# A Nanobody Against the Charged Rim and Glycine-Rich Loops of Dipeptidase E

A site that mixes charged side chains, aromatic rings and exposed backbone asks several things of a binder at once. Charges need partners, rings need close packing, and polar groups that lose their water need new hydrogen bonds. Dipeptidase E from Actinomycetes presents such a site to the nanobody variants compared here.

Target sequence: MNGRVFLAGGGGPEDSQPLDVEFARAVGGGPLSYWPVAMEPDRHAECQAWIHQVFDPLGVRDIRMWTGEEELSLPDYRGIYIGGGNTYRLLSLVRRWGLLEPLRAYVAAGGVVLGGSAGAALLGADINTVAHLDRNDVKLTETGGADLAAGHGIFVHHRDSDLPREMVWAATYHRPVLALTERANVIVSGNAVTAVGPEPALVVTPGGRRKLAPGTTSYAGSPA

Starting nanobody: QVQLQESGGGLVQPGGSLRLSCAASGFTFSKYPMYWVRQAPEKGLEWVSTISPDDGSTYYKDSVKGRFTVSRDNAKNTLYLQMNSLKPEDAAQYYCARPGRRSESGFYRGQGTQVTVSS

Backbone model:
Amino acid sequence: MNGRVFLAGGGGPEDSQPLDVEFARAVGGGPLSYWPVAMEPDRHAECQAWIHQVFDPLGVRDIRMWTGEEELSLPDYRGIYIGGGNTYRLLSLVRRWGLLEPLRAYVAAGGVVLGGSAGAALLGADINTVAHLDRNDVKLTETGGADLAAGHGIFVHHRDSDLPREMVWAATYHRPVLALTERANVIVSGNAVTAVGPEPALVVTPGGRRKLAPGTTSYAGSPA
Amino acid sequence: QVQLQESGGGLVQPGGSLRLSCAASGFTFSKYPMYWVRQAPEKGLEWVSTISPDDGSTYYKDSVKGRFTVSRDNAKNTLYLQMNSLKPEDAAQYYCARPGRRSESGFYRGQGTQVTVSS
């Protein structure tokens, strides 16, 4: 249980610096596997420039883009970054290449994975948490995620008005929710969820919400 | 409404110097990391340098470290790149950039300014 899952609520690097710095320390110089595939292929060159703008200054310079067009061997990489875009497109490609179980094995073996926006949702229990945000144009029917966030469904771009939707989701699927504003970021290791700021993360259940202040850790309990 | 406009490019001989400027408007300049990226013909965008909004820390691609200096003037909403000891491989269209949100993995940039290095 030595792997770590880094979850960003969807802001820019100015909104997630504490998370990005910790991720970069774990990855070192790389190689980092970068997945821009939530975006359409004509955006991938721009996405590659963006990831270098964020991580080159932090010392992660060996960044290798996976375009969803070839087989990928995850153990070759010191870390994985899963980018934003359309979450249904992302999951459809991840499933096409059979990467959910390898991703779980990678984290179980000590690997580190950062997911931002769509990538964060993918690392949770089910991407149906983004149904109000993303169109399912690829007509994906199996929406189960990697389930690497201590049993949570992940709501990104959280606003206060989303709380009823999040509570209903938690009640419907019998799973807690991590709700992340665009300035909220967390690190998950095993059953430990640590908020790294700058804003609090929210843990949402059918009965309400609880703030997880920056610097604090909550433990997802069995049989919660 | 984010607007970025680069200037200061031109033709220089190898070993020469240029200073690029970028005028920014439409956002709170002082709160954002600012970047220089470049693109040579038929190549992808390449990160060149970054300057942090927090402590003014600067970062450079290895091939330009020691030759290029990024700076900013928050009172004038202006980003600068001092380029010394220019090499033919530095020839490119240079863009000033502000990062976008990770949900889109994009950036805002201007039209760019051309740097040409020829012997």
């Amino acid at each position: 249980m030595n792997g770590r899952v880094f979850l960003a609520g969807g802001g820019g690097p100015e909104d997630s610096q504490p998370l990005d710095v910790e991720f970069a320390r774990a990855v070192g110089g790389g190689p980092l596997s970068y997945w821009p595939v939530a975006m359409e292929p004509d955006r991938h060159a721009e996405c590659q420039a963006w990831i270098h703008q964020v991580f080159d200054p932090l010392g992660v310079r060996d960044i290798r883009m996976w375009t969803g067009e070839e087989e990928l061997s995850l153990p070759d990489y010191r870390g994985i970054y899963i980018g934003g875009g359309n979450t249904y497109r992302l999951l459809s490609l991840v499933r096409r290449w059979g990467l959910l179980e390898p991703l779980r094995a990678y984290v179980a073996a000590g690997g580190v994975v950062l997911g931002g926006s769509a990538g964060a949702a993918l690392l949770g229990a089910d991407i149906n948490t983004v149904a109000h945000l993303d169109r399912n144009d690829v007509k994906l029917t199996e929406t189960g995620g990697a389930d690497l966030a201590a049993g949570h469904g992940i709501f990104v771009h959280h606003r206060d008005s989303d709380l009823p939707r999040e509570m209903v989701w938690a009640a419907t699927y019998h799973r807690p929710v991590l709700a992340l504003t665009e300035r909220a970021n967390v690190i998950v290791s095993g059953n430990a969820v640590t908020a790294v700021g700058p804003e609090p993360a929210l843990v949402v259940t059918p009965g309400g919400r609880r703030k997880l202040a920056p610097g604090t850790t909550s433990y997802a309990g069995s049989p919660a | 409404q984010v607007q970025l406009q680069e200037s200061g490019g031109g033709l220089v001989q190898p070993g020469g110097s240029l200073r690029l400027s970028c005028a920014a408007s439409g956002f709170t300049f002082s709160k954002y990391p600012m970047y220089w990226v470049r693109q040579a013909p038929e190549k992808g965008l390449e990160w060149v340098s970054t300057i942090s909004p927090d402590d003014g820390s600067t970062y450079y691609k290895d091939s330009v470290k020691g030759r290029f200096t990024v700076s900013r003037d928050n009172a004038k909403n202006t980003l600068y790149l001092q380029m010394n000891s220019l090499k033919p491989e530095d020839a490119a269209q240079y863009y000033c950039a502000r990062p976008g949100r990770r949900s889109e993995s994009g950036f805002y940039r201007g039209q760019g300014t051309q740097v040409t290095v020829s012997s």

Every structure here is a computer model, and every effect on binding is predicted from such models, not measured. Residues are numbered sequentially along each chain, without an antibody numbering scheme.

In the starting design, the nanobody's third binding loop, CDR3, lies between the target's glycine-rich loops and the helix bearing W50. CDR1, CDR2 and the framework add contacts alongside. Each mutant is built on the best design so far and compared with it.

## CDR3 and its flanks

The first mutant carries S103D. The nanobody's S103 forms a backbone-to-backbone hydrogen bond with target G85. The substitution is predicted to diminish binding, and no reliable bound structure emerges. Aspartate has the same backbone groups, so the cost may come from placing a larger, charged side chain near the target's loops.

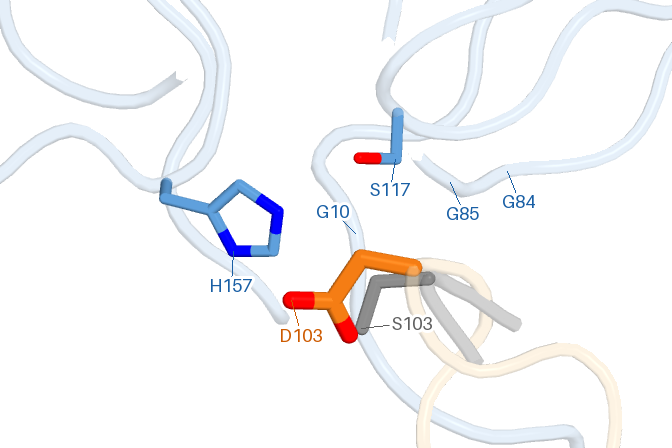
S103D near target G84, G85, S117 and H157, with the old side chain in gray, the new one in orange and target residues in blue. These views use one predicted model apiece and draw its polar contacts as dashes; the discussion ignores those that don't recur across predictions.

S103N puts a neutral amide at the same position beside target G85. It is expected to hurt, and the binding geometry is again uncertain. Charge alone cannot explain both results, which suggests that serine's small size matters.

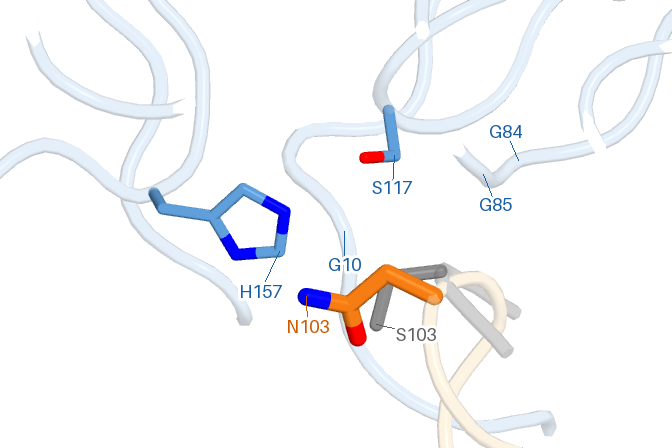
S103N beside target G84, G85, S117 and H157.

D54Y+E104W introduces aromatic rings in CDR2 and CDR3. The nanobody's D54 has no consistent target partner, while E104 hydrogen-bonds through its backbone to target R43. The pair is predicted to destabilize the complex. No dependable structure results, and the effects of the two substitutions cannot be separated.

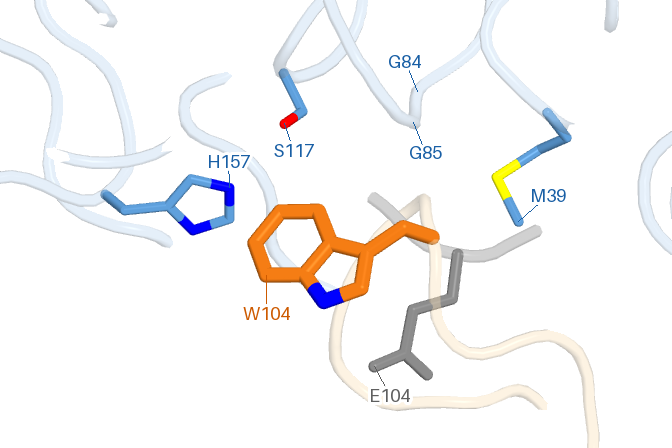
E104W overlaid on the earlier design's pose, with target M39, G85 and H157.

E104V changes only the residue bonded to target R43. Predicted binding diminishes, and the new contacts remain unresolved. Since valine and tryptophan both remove a carboxylate, this position may prefer a polar or acidic side chain.

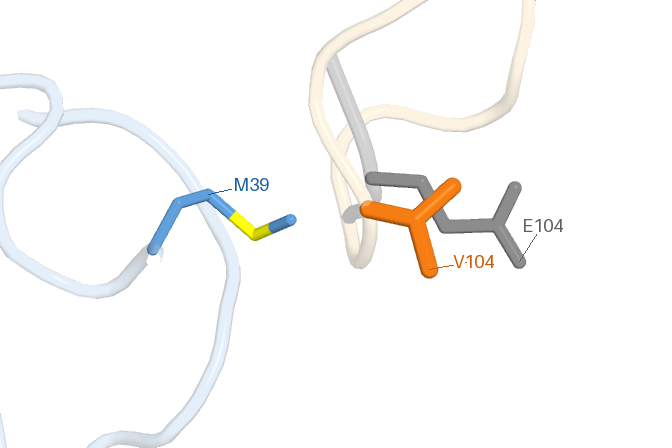
E104V next to target M39.

In Y59R+R102L, the nanobody's Y59 initially rests on target P57. Its R102 lies against target A8, G10, W50 and G116, hydrogen-bonds with G11, S16, Y81 and G84, and forms a salt bridge with D20. This mutant is expected to hurt binding and cannot be placed with confidence. Leucine cannot reproduce arginine's polar side-chain bonds, a plausible cause, although the CDR2 substitution may contribute.

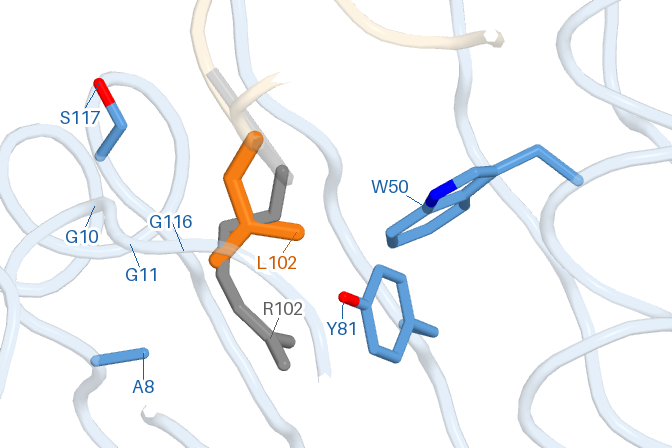
R102L among target A8, G10, G11, W50 and Y81.

F107Y adds a hydroxyl to a CDR3 ring that leans on target E46 and A49. The complex is predicted to be destabilized, with no well-defined arrangement. The hydroxyl may lack room, or a bonding partner, against the helix.

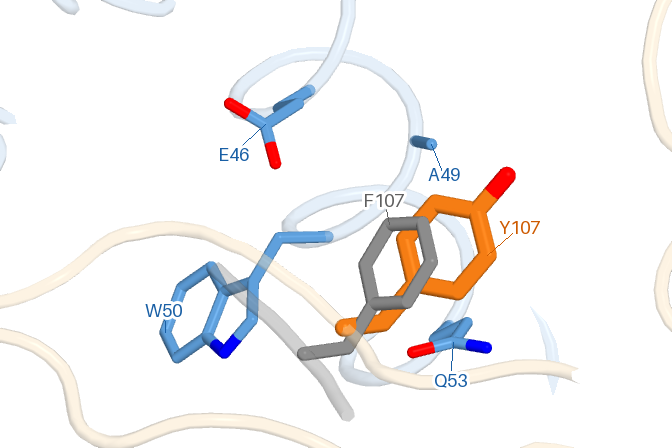
F107Y alongside target E46, A49, W50 and Q53.

A97N+S105Y enlarges two CDR3 residues: A97 grazes target Q53, and S105 nestles against target C47 and W50. Together the substitutions are predicted to diminish binding. Crowding by tyrosine is possible, but the structure is uncertain and neither change is tested alone. The starting nanobody remains the best design so far.

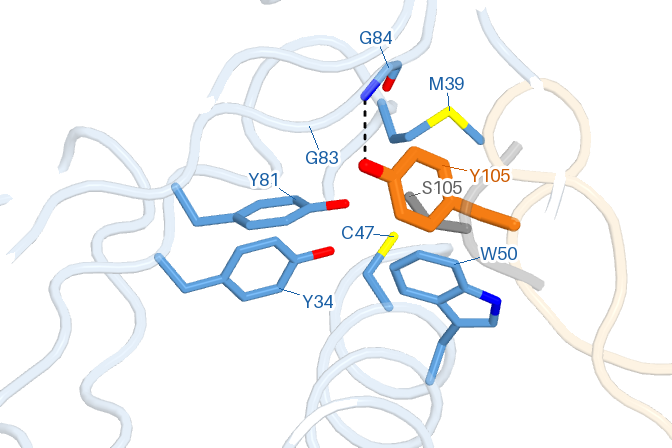
S105Y among target Y34, M39, C47, W50 and Y81.

## CDR1 against the helix

Y35H exchanges the CDR1 tyrosine lying against target Q53 for a smaller ring. It is predicted to boost binding greatly. Histidine keeps the contact and adds a hydrogen bond to Q53. Elsewhere, nanobody L45 meets target E46 and nanobody F107 meets target W50, while framework V37 loses touch with Q53. A compact polar ring may let the nanobody settle more favorably on the helix. Y35H is carried forward.

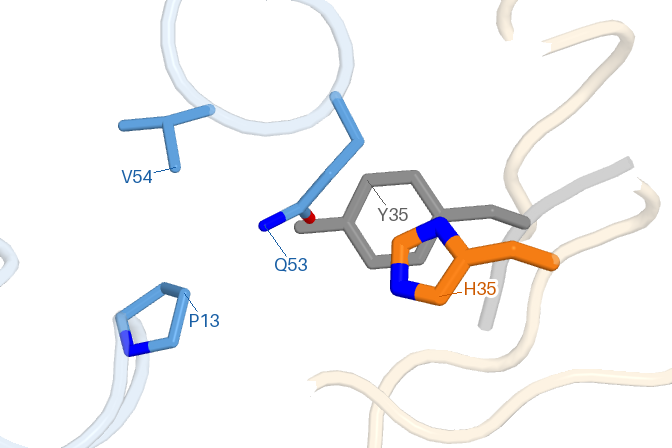
Y35H with target P13, Q53 and V54.

## CDR3 between the loops and the helix

S103D now appears alongside H35, again replacing the serine whose backbone bonds to target G85. It is expected to hurt severely and yields no trustworthy structure. The apparent preference for serine thus holds with either ring at position 35.

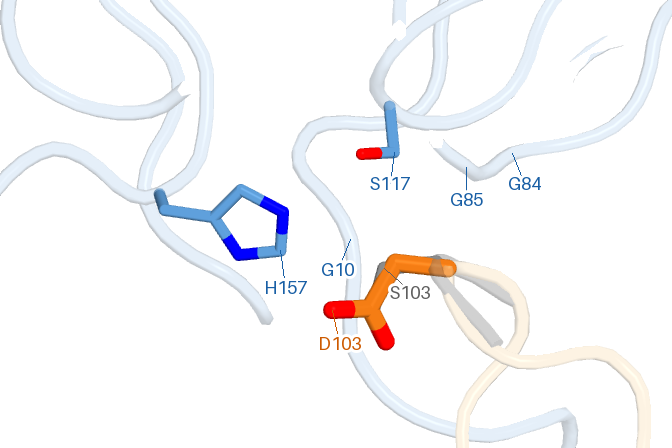
S103D with target G10, G84, G85, S117 and H157.

G106L adds a side chain to a CDR3 glycine whose backbone hydrogen-bonds to target W50. The prediction is a strongly destabilized complex with unresolved contacts. Leucine may crowd the helix or disfavor a backbone conformation that glycine adopts easily.

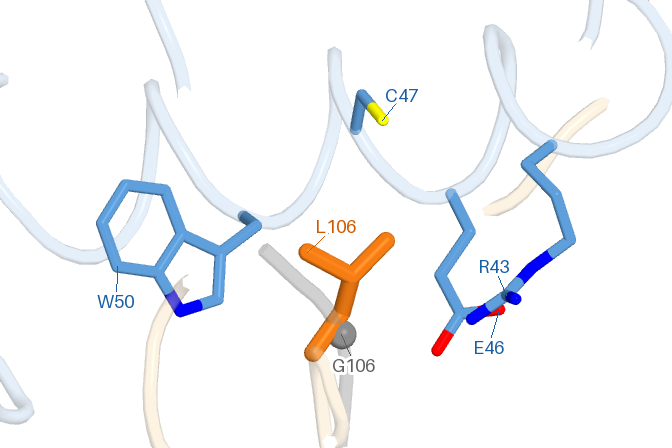
G106L near target R43, E46, C47 and W50.

G100R replaces another CDR3 glycine that bonds through its backbone to target W50. A large boost in binding is predicted. Arginine retains that bond but gains no steady side-chain contact, and the backbone bonds from nanobody R102 to target G84 and from nanobody G106 to target W50 disappear. These contacts do not explain the gain, though a stiffer loop or long-range attraction to the target's acidic residues might. Y35H+G100R becomes the best design so far.

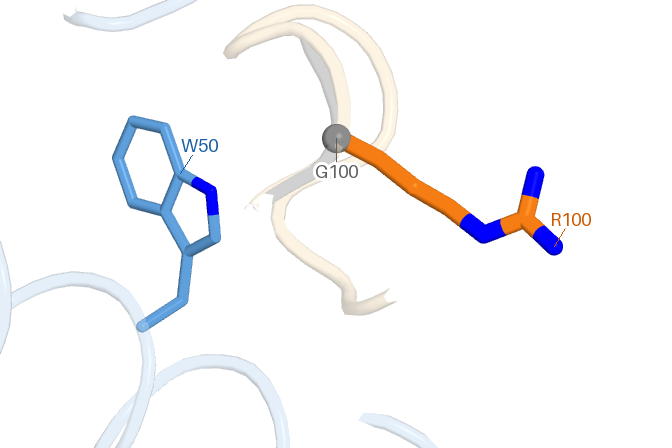
G100R beside target W50.

R101D+S103D places two acids in CDR3. The nanobody's R101 touches target G11 and forms a salt bridge with E182, while S103 bonds to target G85. The combination is predicted to diminish binding sharply, and no clear bound geometry emerges. Reversing the charge opposite E182 is probably unfavorable, but S103D is already costly alone, so the share due to R101D is unknown.

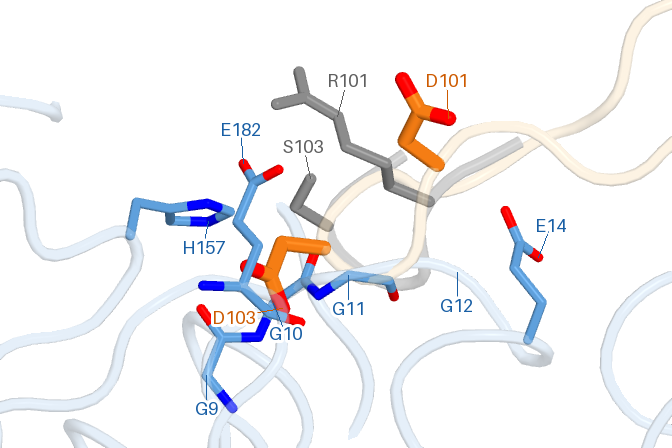
R101D+S103D overlaid on the earlier design's pose, with target G11, E14, H157 and E182.

## The CDR1 and CDR2 contacts

H35Y restores tyrosine where the nanobody's histidine touches and hydrogen-bonds to target Q53. It is predicted to destabilize the complex markedly. Tyrosine still meets Q53, but without the hydrogen bond. Nanobody R102 regains its backbone bond to target G84, whereas S105 loses a backbone bond to target R43 and F107 loses contact with Q53. The ring at position 35 therefore seems to influence how CDR3 sits, and histidine stays.

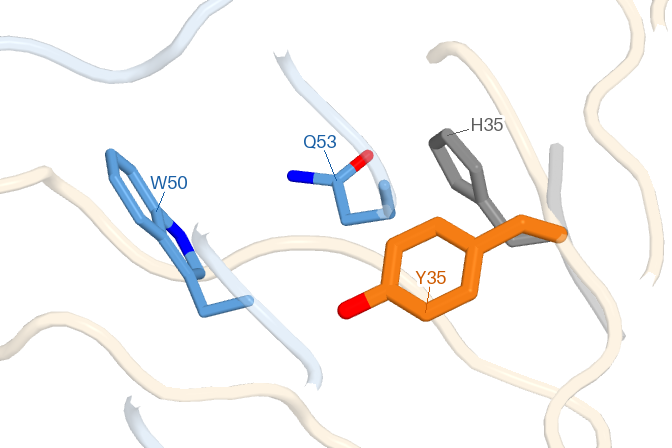
H35Y with target W50 and Q53.

Y32R+T50Q alters CDR1 Y32, which rests against target E14, and CDR2 T50, which only brushes target Q53 and P57. The pair is expected to help and is kept. R32 forms a salt bridge with E14, while Q50 remains at the margin of contact. The new charge pair is the likeliest reason, although no mutant isolates it. Nanobody R102 loses its contact with target A8 and its bond to S16. H35 also loses its hydrogen bond to target Q53, hinting that histidine's value may lie partly in its size.

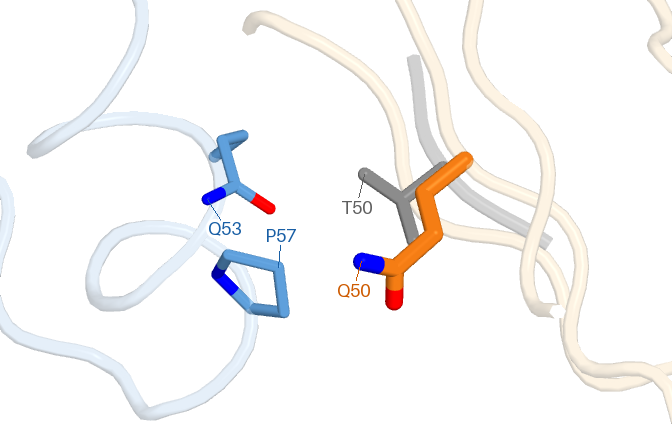
T50Q near target Q53 and P57.

## The interface as a whole

The best design overall is Y32R+Y35H+T50Q+G100R, which is predicted to bind far better than the starting nanobody and has a confidently modelled interface.

Final nanobody: QVQLQESGGGLVQPGGSLRLSCAASGFTFSKRPMHWVRQAPEKGLEWVSQISPDDGSTYYKDSVKGRFTVSRDNAKNTLYLQMNSLKPEDAAQYYCARPRRRSESGFYRGQGTQVTVSS

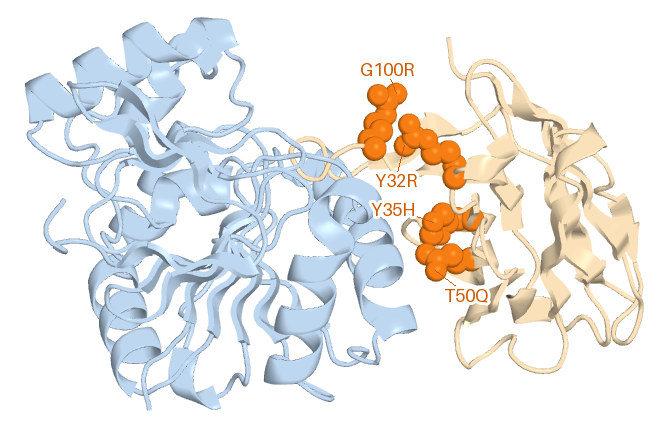
The final complex, with the target in pale blue, the nanobody in pale orange and side chains that differ from the start as orange spheres.

The predictions favor a binder that answers this target's charges. Nanobody R102 pairs with target D20 amid a network of hydrogen bonds, R101 with E182, and R32 with E14, while framework D62 meets target R61. Along the target helix, nanobody L45, W47, Y59 and F107 supply nonpolar and aromatic packing. The clearest individual gains come from compact histidine in place of tyrosine at 35 and arginine in place of glycine at 100. R32 and Q50 are supported only as a pair.

Elsewhere in CDR3, the predictions favor keeping serine at 103, glutamate at 104, glycine at 106 and phenylalanine at 107. They argue against an acid or amide at 103, valine at 104, leucine's bulk at 106 and a hydroxyl at 107. More tentatively, because the evidence comes from double mutants, they favor keeping position 105 small and preserving the arginines at 101 and 102.